The target is a SnoaL-like domain-containing protein from Pseudomonadota.

Target sequence: MSEDNLPSPLRALKDRIEIQDVICAVTLHSDLDEPEAALALYKPGAVIDYSAVSGPESANIPVEDHRKNLAAFLPGFDKRQHQTTNFEIRVNGDEAVSRAQVRAIHTLDGEVWLVHGTYHHRLARTEQGWRITYQRADMLHQEGAHLPAVARQRVSDRAAA

Starting binder: SVDLDNNDPIIKRLKRILLAAVRKFGGDKKKVLAELKKIMAKDMTEDQKKKLVALFKINYFHIPF

Backbone model:
């Protein structure tokens, strides 16, 4: 048995806290109109999986395409708020997996797009801290599901002026 | 390839058709597609059908939350 391979309890706690902070910071930065700060929490080459919502062609979205889509989408809403809770986190050395629950609202002219979902993440430890390598979002419930199209049209209309 | 020029009056019209279907069926992808197929079968050129399908795909490809 080698004592050199035993992580300290403090290191394990710190890893768990940092992983939660990274996952929550993505949506917090997005909600606060800080898209570059949100995207900086993904490792280059990270993959986004929205196939549960959008179908199988959306299973392997490069983070670079995700960046372009967010710019065409999020500014069309008036306000946004995400709340992520009920974390399950497992750390194995320099890699981690997480499951969590999310509630999100986006408002547009007094209407609300409400989402209840489940996030799945894979993360890796880097020189800059923990970073997301994979993100999946599964839909549990939504209301106002027409509003994403309205938001996208709003952004498109502003660009065409 | 499909040209989706936002300033093209045809594209503007097709976007309104898509948005109306989305509003009518609460964003339900299957119901919206079924409605668009009815509209395309009735009075559209092949070029307009391609453009409407492309707009539908863009709308539903990635809806992050």
């Amino acid at each position: 048995m080698s004592e050199d391979n035993l992580p300290s309890p403090l290191r394990a706690l710190k890893d768990r806290i940092e992983i939660q902070d990274v996952i929550c910071a993505v949506t917090l930065h997005s909600d606060l109109d800080e898209p570059e700060a949100a995207l900086a929490l993904y490792k280059p080459g990270a993959v986004i999986d929205y196939s549960a919502v959008s179908g199988p062609e959306s299973a392997n979205i490069p983070v670079e395409d995700h960046r372009k889509n967010l710019a065409a989408f999020l500014p069309g809403f008036d306000k946004r708020q995400h709340q992520t809770t009920n974390f399950e986190i497992r750390v194995n050395g320099d890699e981690a997996v997480s499951r969590a629950q999310v509630r999100a609202i986006h408002t547009l002219d007094g209407e609300v797009w409400l989402v209840h979902g489940t996030y799945h993440h894979r993360l890796a430890r880097t020189e800059q801290g923990w970073r997301i390598t994979y993100q999946r979002a599964d839909m549990l419930h939504q209301e106002g599901a027409h509003l994403p199209a309205v938001a996208r049209q709003r952004v498109s209309d502003r660009a065409a002026a | 390839s499909v040209d989706l020029d936002n300033n093209d009056p045809i594209i503007k019209r097709l976007k309104r058709i898509l948005l109306a279907a989305v509003r009518k069926f609460g964003g339900d992808k299957k119901k919206v597609l079924a409605e668009l197929k009815k509209i395309m079968a009735k009075d559209m050129t092949e070029d307009q059908k391609k453009k409407l399908v492309a707009l539908f795909k863009i709308n539903y490809f990635h809806i992050p939350f």

Every structure and outcome here is a computed prediction, not a laboratory measurement.

Q: Binder loop residue N7 grazes the target's A160. Estimate whether the substitution N7V improves, impairs, or maintains binding.

A: It likely impairs binding, so the starting binder remains the working design. Valine finds no steady partner, suggesting that a short, branched side chain suits this spot poorly.

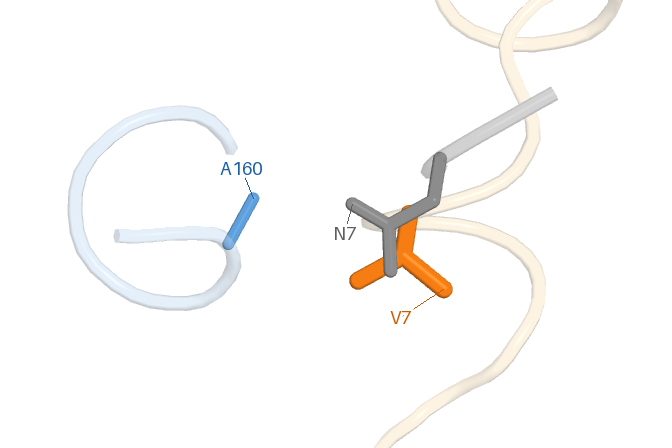
N7V beside target A160, with the old side chain gray, the new one orange and target residues blue. Throughout, dashed lines are the polar contacts of just the one model drawn; a bond that most other predictions lack is treated as absent in the text.

Q: In the binder's tail loop, I63 rests against target F73, W113 and P148. Is the I63L variant predicted to hold on more tightly?

A: Seemingly not; its modelled grip loosens. Leucine keeps those partners, but binder F65 loses its contacts with target Y50. The different branching may displace the tail.

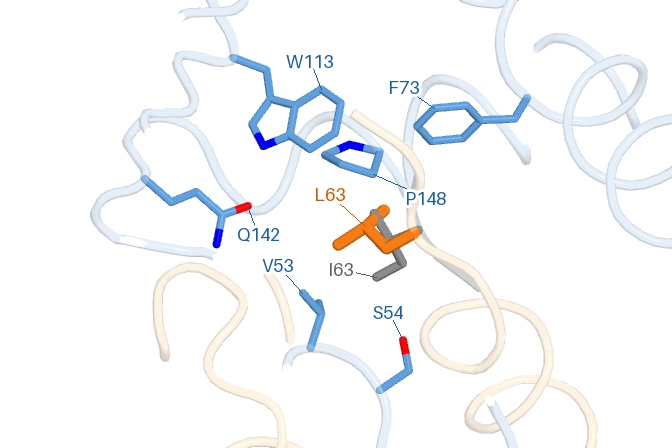
I63L with target F73, W113 and P148.

Q: Binder F61, in helix 3, touches target E57 and I61, while its backbone hydrogen-bonds to target S54 and S58. Does F61V show enhanced predicted affinity over the working design?

A: No, it is comparable, and F61 stays. Valine loses target I61 but keeps the rest, so the ring appears dispensable.

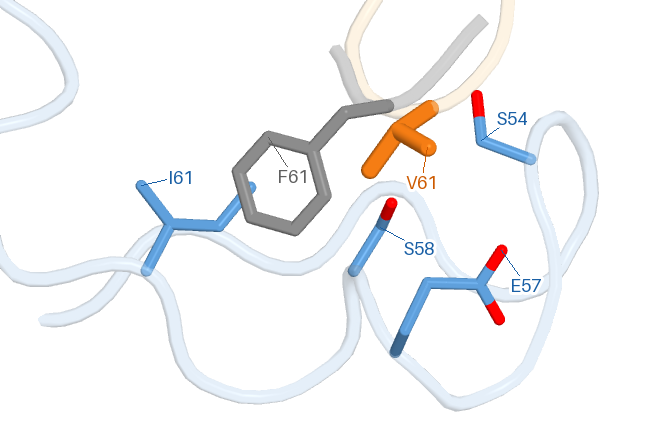
F61V with target S54, E57, S58 and I61.

Q: Binder K29, in helix 2, brushes target S54, and the terminal F65 nestles among target Y50, V53, V102, W113, V115, Y119, A137 and M139. What is the net effect of K29E with F65W?

A: A large net loss in predicted binding. E29 has no steady partner, W65 retains only part of the pocket, and binder F61 loses its backbone hydrogen bonds. Tryptophan may be too bulky, though this step cannot separate the substitutions.

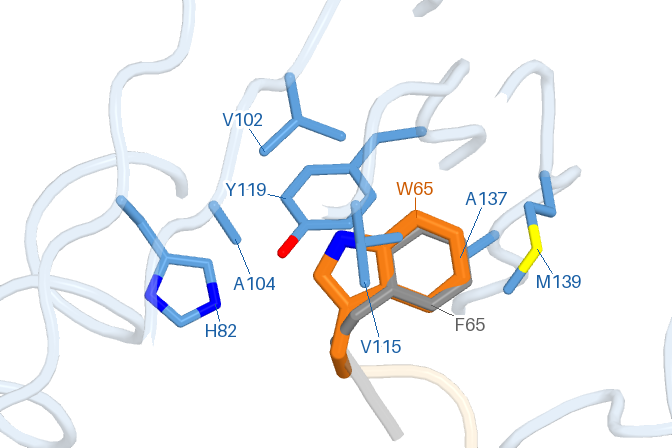
F65W with target V102, V115, Y119, A137 and M139.

Q: Binder loop residue N6 lightly touches target S156. Tell me whether N6L gains or loses affinity.

A: It is predicted to lose affinity. Leucine only skims target S156, A159 and A160, and contacts shift around the binder's tail. A polar side chain, able to hydrogen-bond, probably suits the serine better.

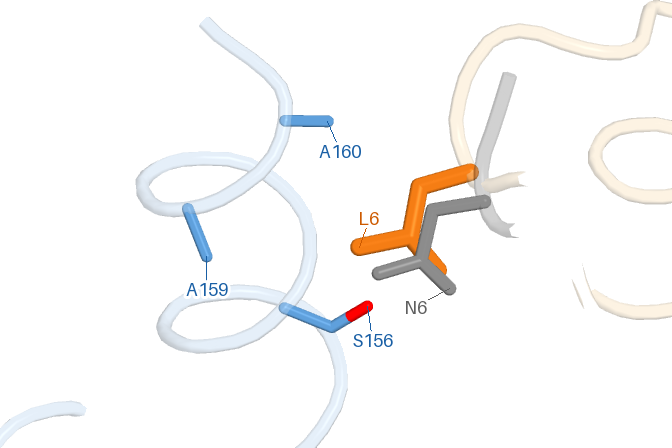
N6L with target S156, A159 and A160.

Q: P64, in the binder's tail, lies against target Y50, H66, L70 and F73. Estimate whether P64A improves, impairs, or maintains binding.

A: It likely improves binding, and P64A joins the working design. Alanine keeps only Y50, so the contacts do not explain the gain. Removing proline's rigid ring may let the tail settle more comfortably.

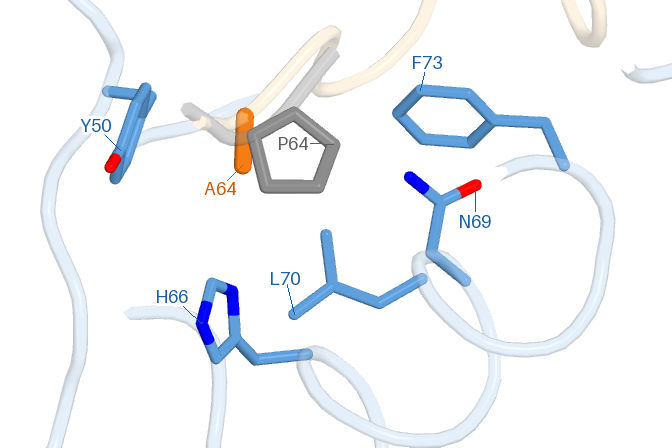
P64A with target Y50, H66, L70 and F73.

Q: Binder N7 still just reaches target A160. Is the N7E variant expected to hold on more tightly?

A: Seemingly not; its predicted grip loosens. Like valine, glutamate makes no lasting target contact. A negative charge may be unwelcome near the end of this target helix.

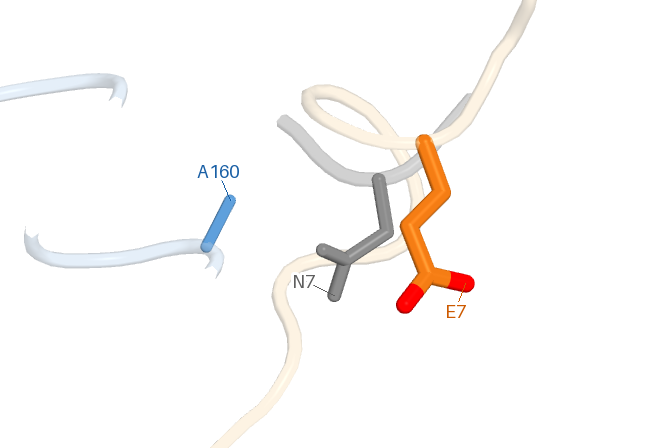
N7E beside target A160.

Q: L19, in binder helix 1, presses against target A149 and V150. Does L19V show enhanced affinity over the working design?

A: No, predicted affinity is greatly diminished. Valine keeps V150 but loses A149, probably because it is too short to span this hydrophobic patch.

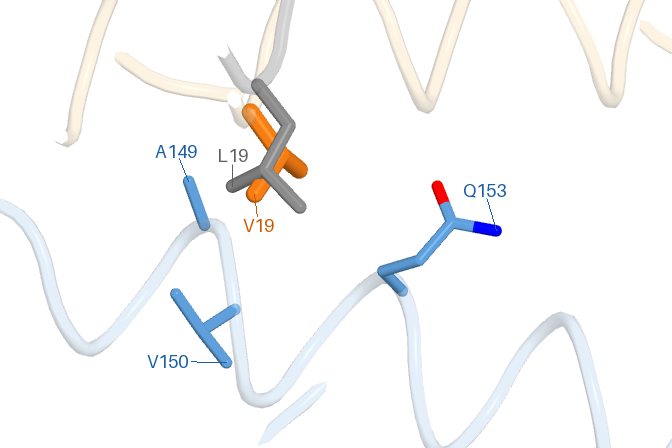
L19V with target A149, V150 and Q153.

Q: H62, in binder helix 3, contacts target I48, Y50, S58, I61 and N69 and hydrogen-bonds to target S58 and H66. What is the net effect of H62L?

A: A large net loss in computed binding. Leucine touches only N69. Its side chain cannot hydrogen-bond, and this partly polar site seems to favor histidine's flat, polar ring.

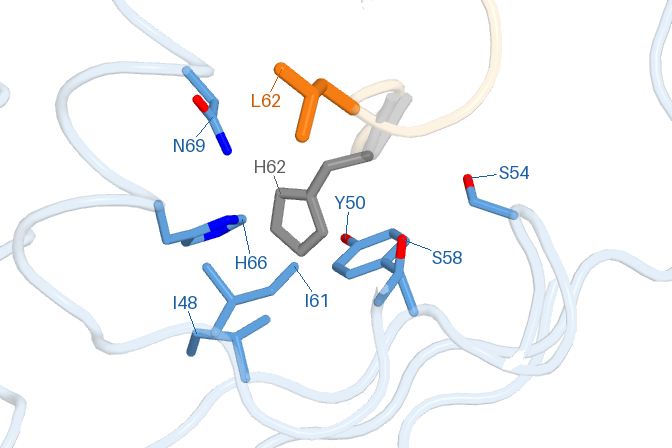
H62L with target Y50, S58, I61, H66 and N69.

Q: Binder I58, also in helix 3, leans on target R152. Tell me whether I58V gains or loses affinity.

A: Neither; predicted affinity is about unchanged, and I58 stays. Valine still meets R152, so isoleucine's extra carbon apparently adds little.

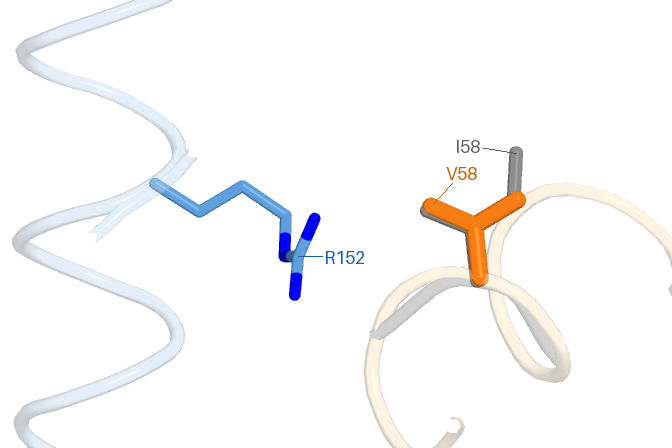
I58V beside target R152.

Q: V22, in binder helix 1, sits against target H146 and A149. Estimate whether V22T improves, impairs, or maintains binding.

A: It likely impairs binding, with a large predicted drop. Threonine keeps H146 but loses A149, and a new salt bridge from binder R23 to target E111 does not compensate. Threonine resembles valine in shape, so its hydroxyl is the probable misfit.

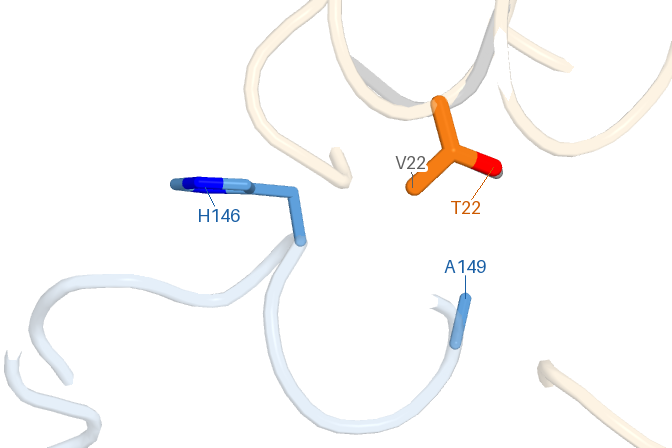
V22T with target H146 and A149.

Q: With P64A in place, binder F61 touches target E57 and I61. Is F61V now predicted to hold on more tightly?

A: Seemingly not; its modelled grip stays similar, and F61 is again retained. Valine trades those contacts for a backbone hydrogen bond to target S58, again suggesting that the ring matters little.

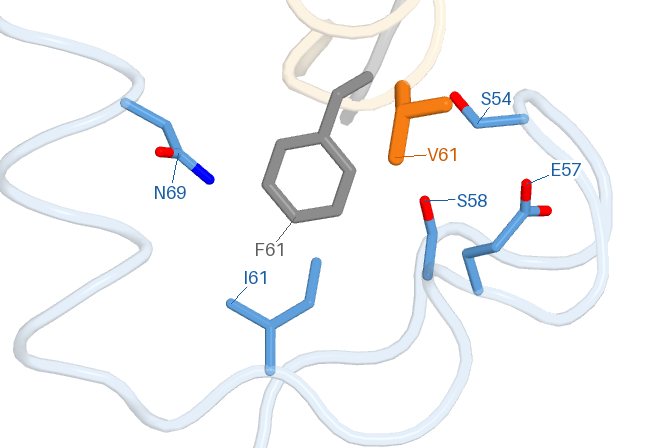
F61V with target S54, E57, S58, I61 and N69.

Q: Binder K15, in helix 1, hydrogen-bonds to target S156. Binder I63 touches target W113 and P148, its backbone bonding to target S54. Does K15Q with I63T show enhanced affinity over the working design?

A: Yes, predicted affinity is enhanced, and both are carried forward. Q15 hydrogen-bonds to target Q153 as well as S156. T63 gives up the S54 bond, but contacts target F73, W113 and P148 and hydrogen-bonds to target R152. The new polar links plausibly help, though neither substitution can be credited alone.

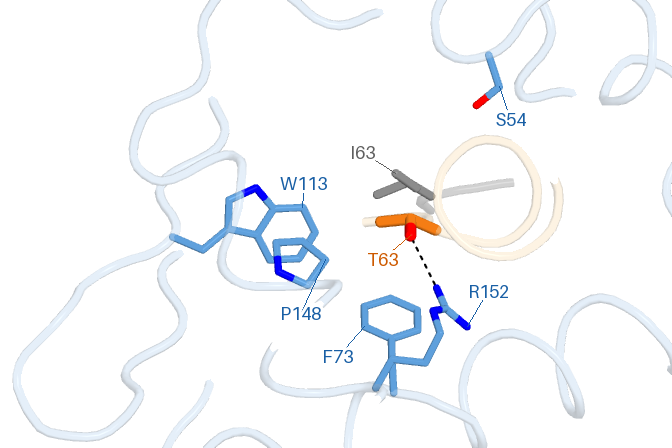
I63T with target S54, F73, W113, P148 and R152.

Q: In binder helix 3, N59 meets target A149, while F61 touches target S54 and E57 and bonds through its backbone to target S58. What is the net effect of N59M with F61Y?

A: A large net loss in predicted binding. Both positions keep their partners, but binder T63 loses its hydrogen bond to target R152. That may contribute, although either substitution could be responsible.

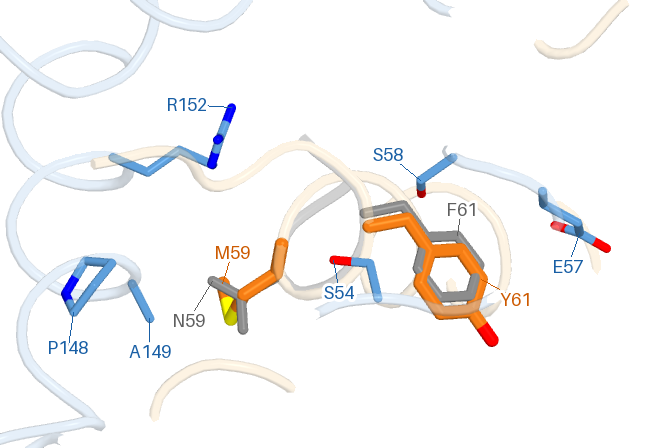
N59M and F61Y with target S54, E57, S58, A149 and R152.

Q: Binder A64 rests on target Y50. Tell me whether A64G gains or loses affinity.

A: It loses affinity in the prediction. Glycine merely brushes target Y50, L70, F73 and W113, and binder F65 stops packing against Y50. Alanine may offer a useful middle ground between proline's constraint and glycine's floppiness.

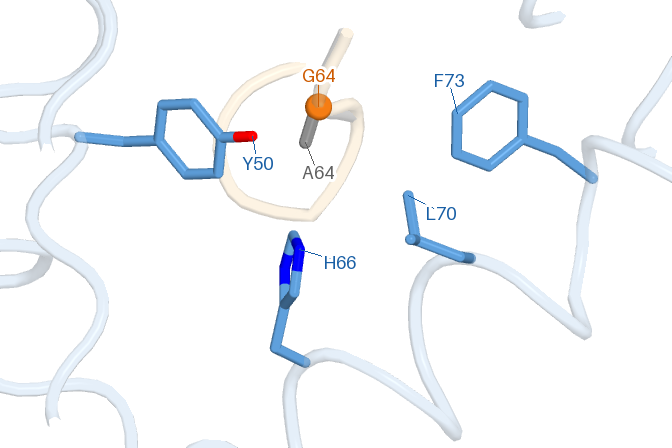
A64G with target Y50, H66, L70 and F73.

Q: Binder N7 now lies against target A160. Estimate whether N7K improves, impairs, or maintains binding.

A: It likely improves binding, and N7K enters the working design. Lysine keeps A160, while binder N6 trades packing against target S156 for a hydrogen bond to its backbone and contact with A160. Unlike valine or glutamate in earlier backgrounds, a long, positive side chain may help seat the loop at the helix end.

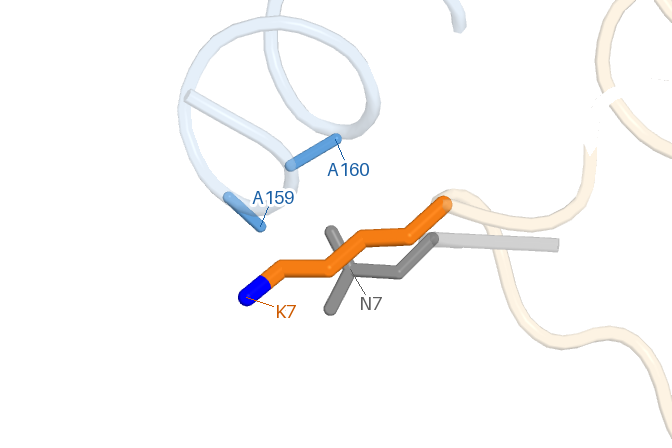
N7K with target A159 and A160.

Q: Binder N6 hydrogen-bonds to target S156 and touches A160, and binder F61 contacts target S54. Is the variant with N6W and F61A expected to hold on more tightly?

A: Seemingly not; its predicted grip loosens sharply. W6 lies against S156 without hydrogen-bonding, and A61 makes only a backbone bond to target S58. Losing asparagine's bonds is a plausible cause, in keeping with N6L, but F61A may contribute too.

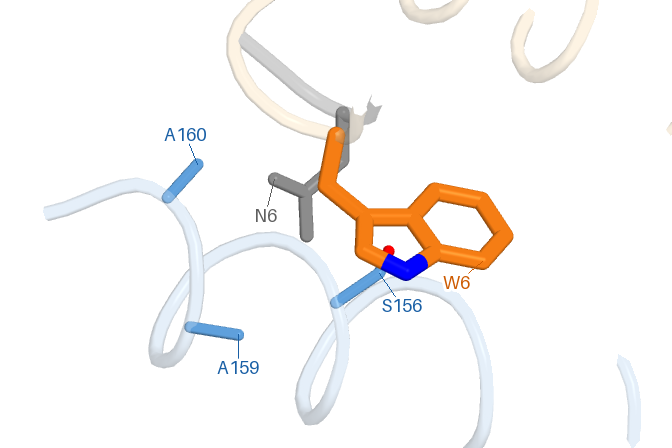
N6W with target S156, A159 and A160.

The best design overall carries N7K, K15Q, I63T and P64A. It is predicted to bind far better than the starting binder, with a confidently modelled interface.

Final sequence: SVDLDNKDPIIKRLQRILLAAVRKFGGDKKKVLAELKKIMAKDMTEDQKKKLVALFKINYFHTAF

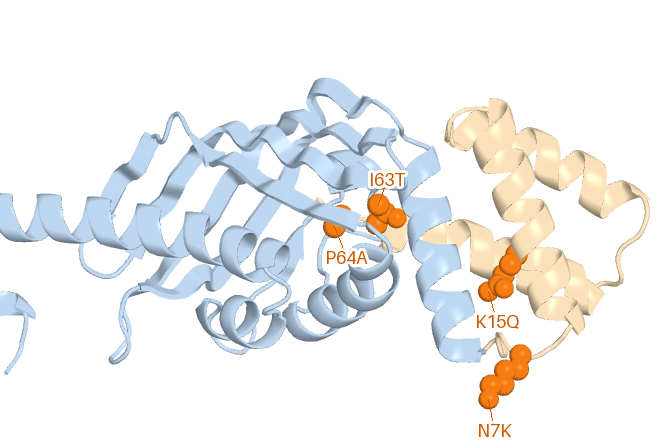
The final complex, with the target pale blue, the binder pale orange and side chains that differ from the start as orange spheres.

The predictions favor a binder whose tail fills the target's aromatic, hydrophobic pocket. In the binder, that means histidine at 62 for hydrogen bonding, alanine at 64 rather than proline or glycine, and probably phenylalanine at 65. Binder helix 1 needs nonpolar side chains against the patch around target A149, with leucine's reach at 19 and valine at 22.

Along the same target helix, the predictions favor polar partners for R152, Q153 and S156: binder T63 and Q15, supported only as a pair, and N6, with lysine beside it at 7. Binder positions 58 and 61 tolerate valine. The predictions disfavor leucine at 6, 62 or 63, valine or glutamate at 7, valine at 19 and threonine at 22, along with the pairs K29E with F65W, N59M with F61Y, and N6W with F61A.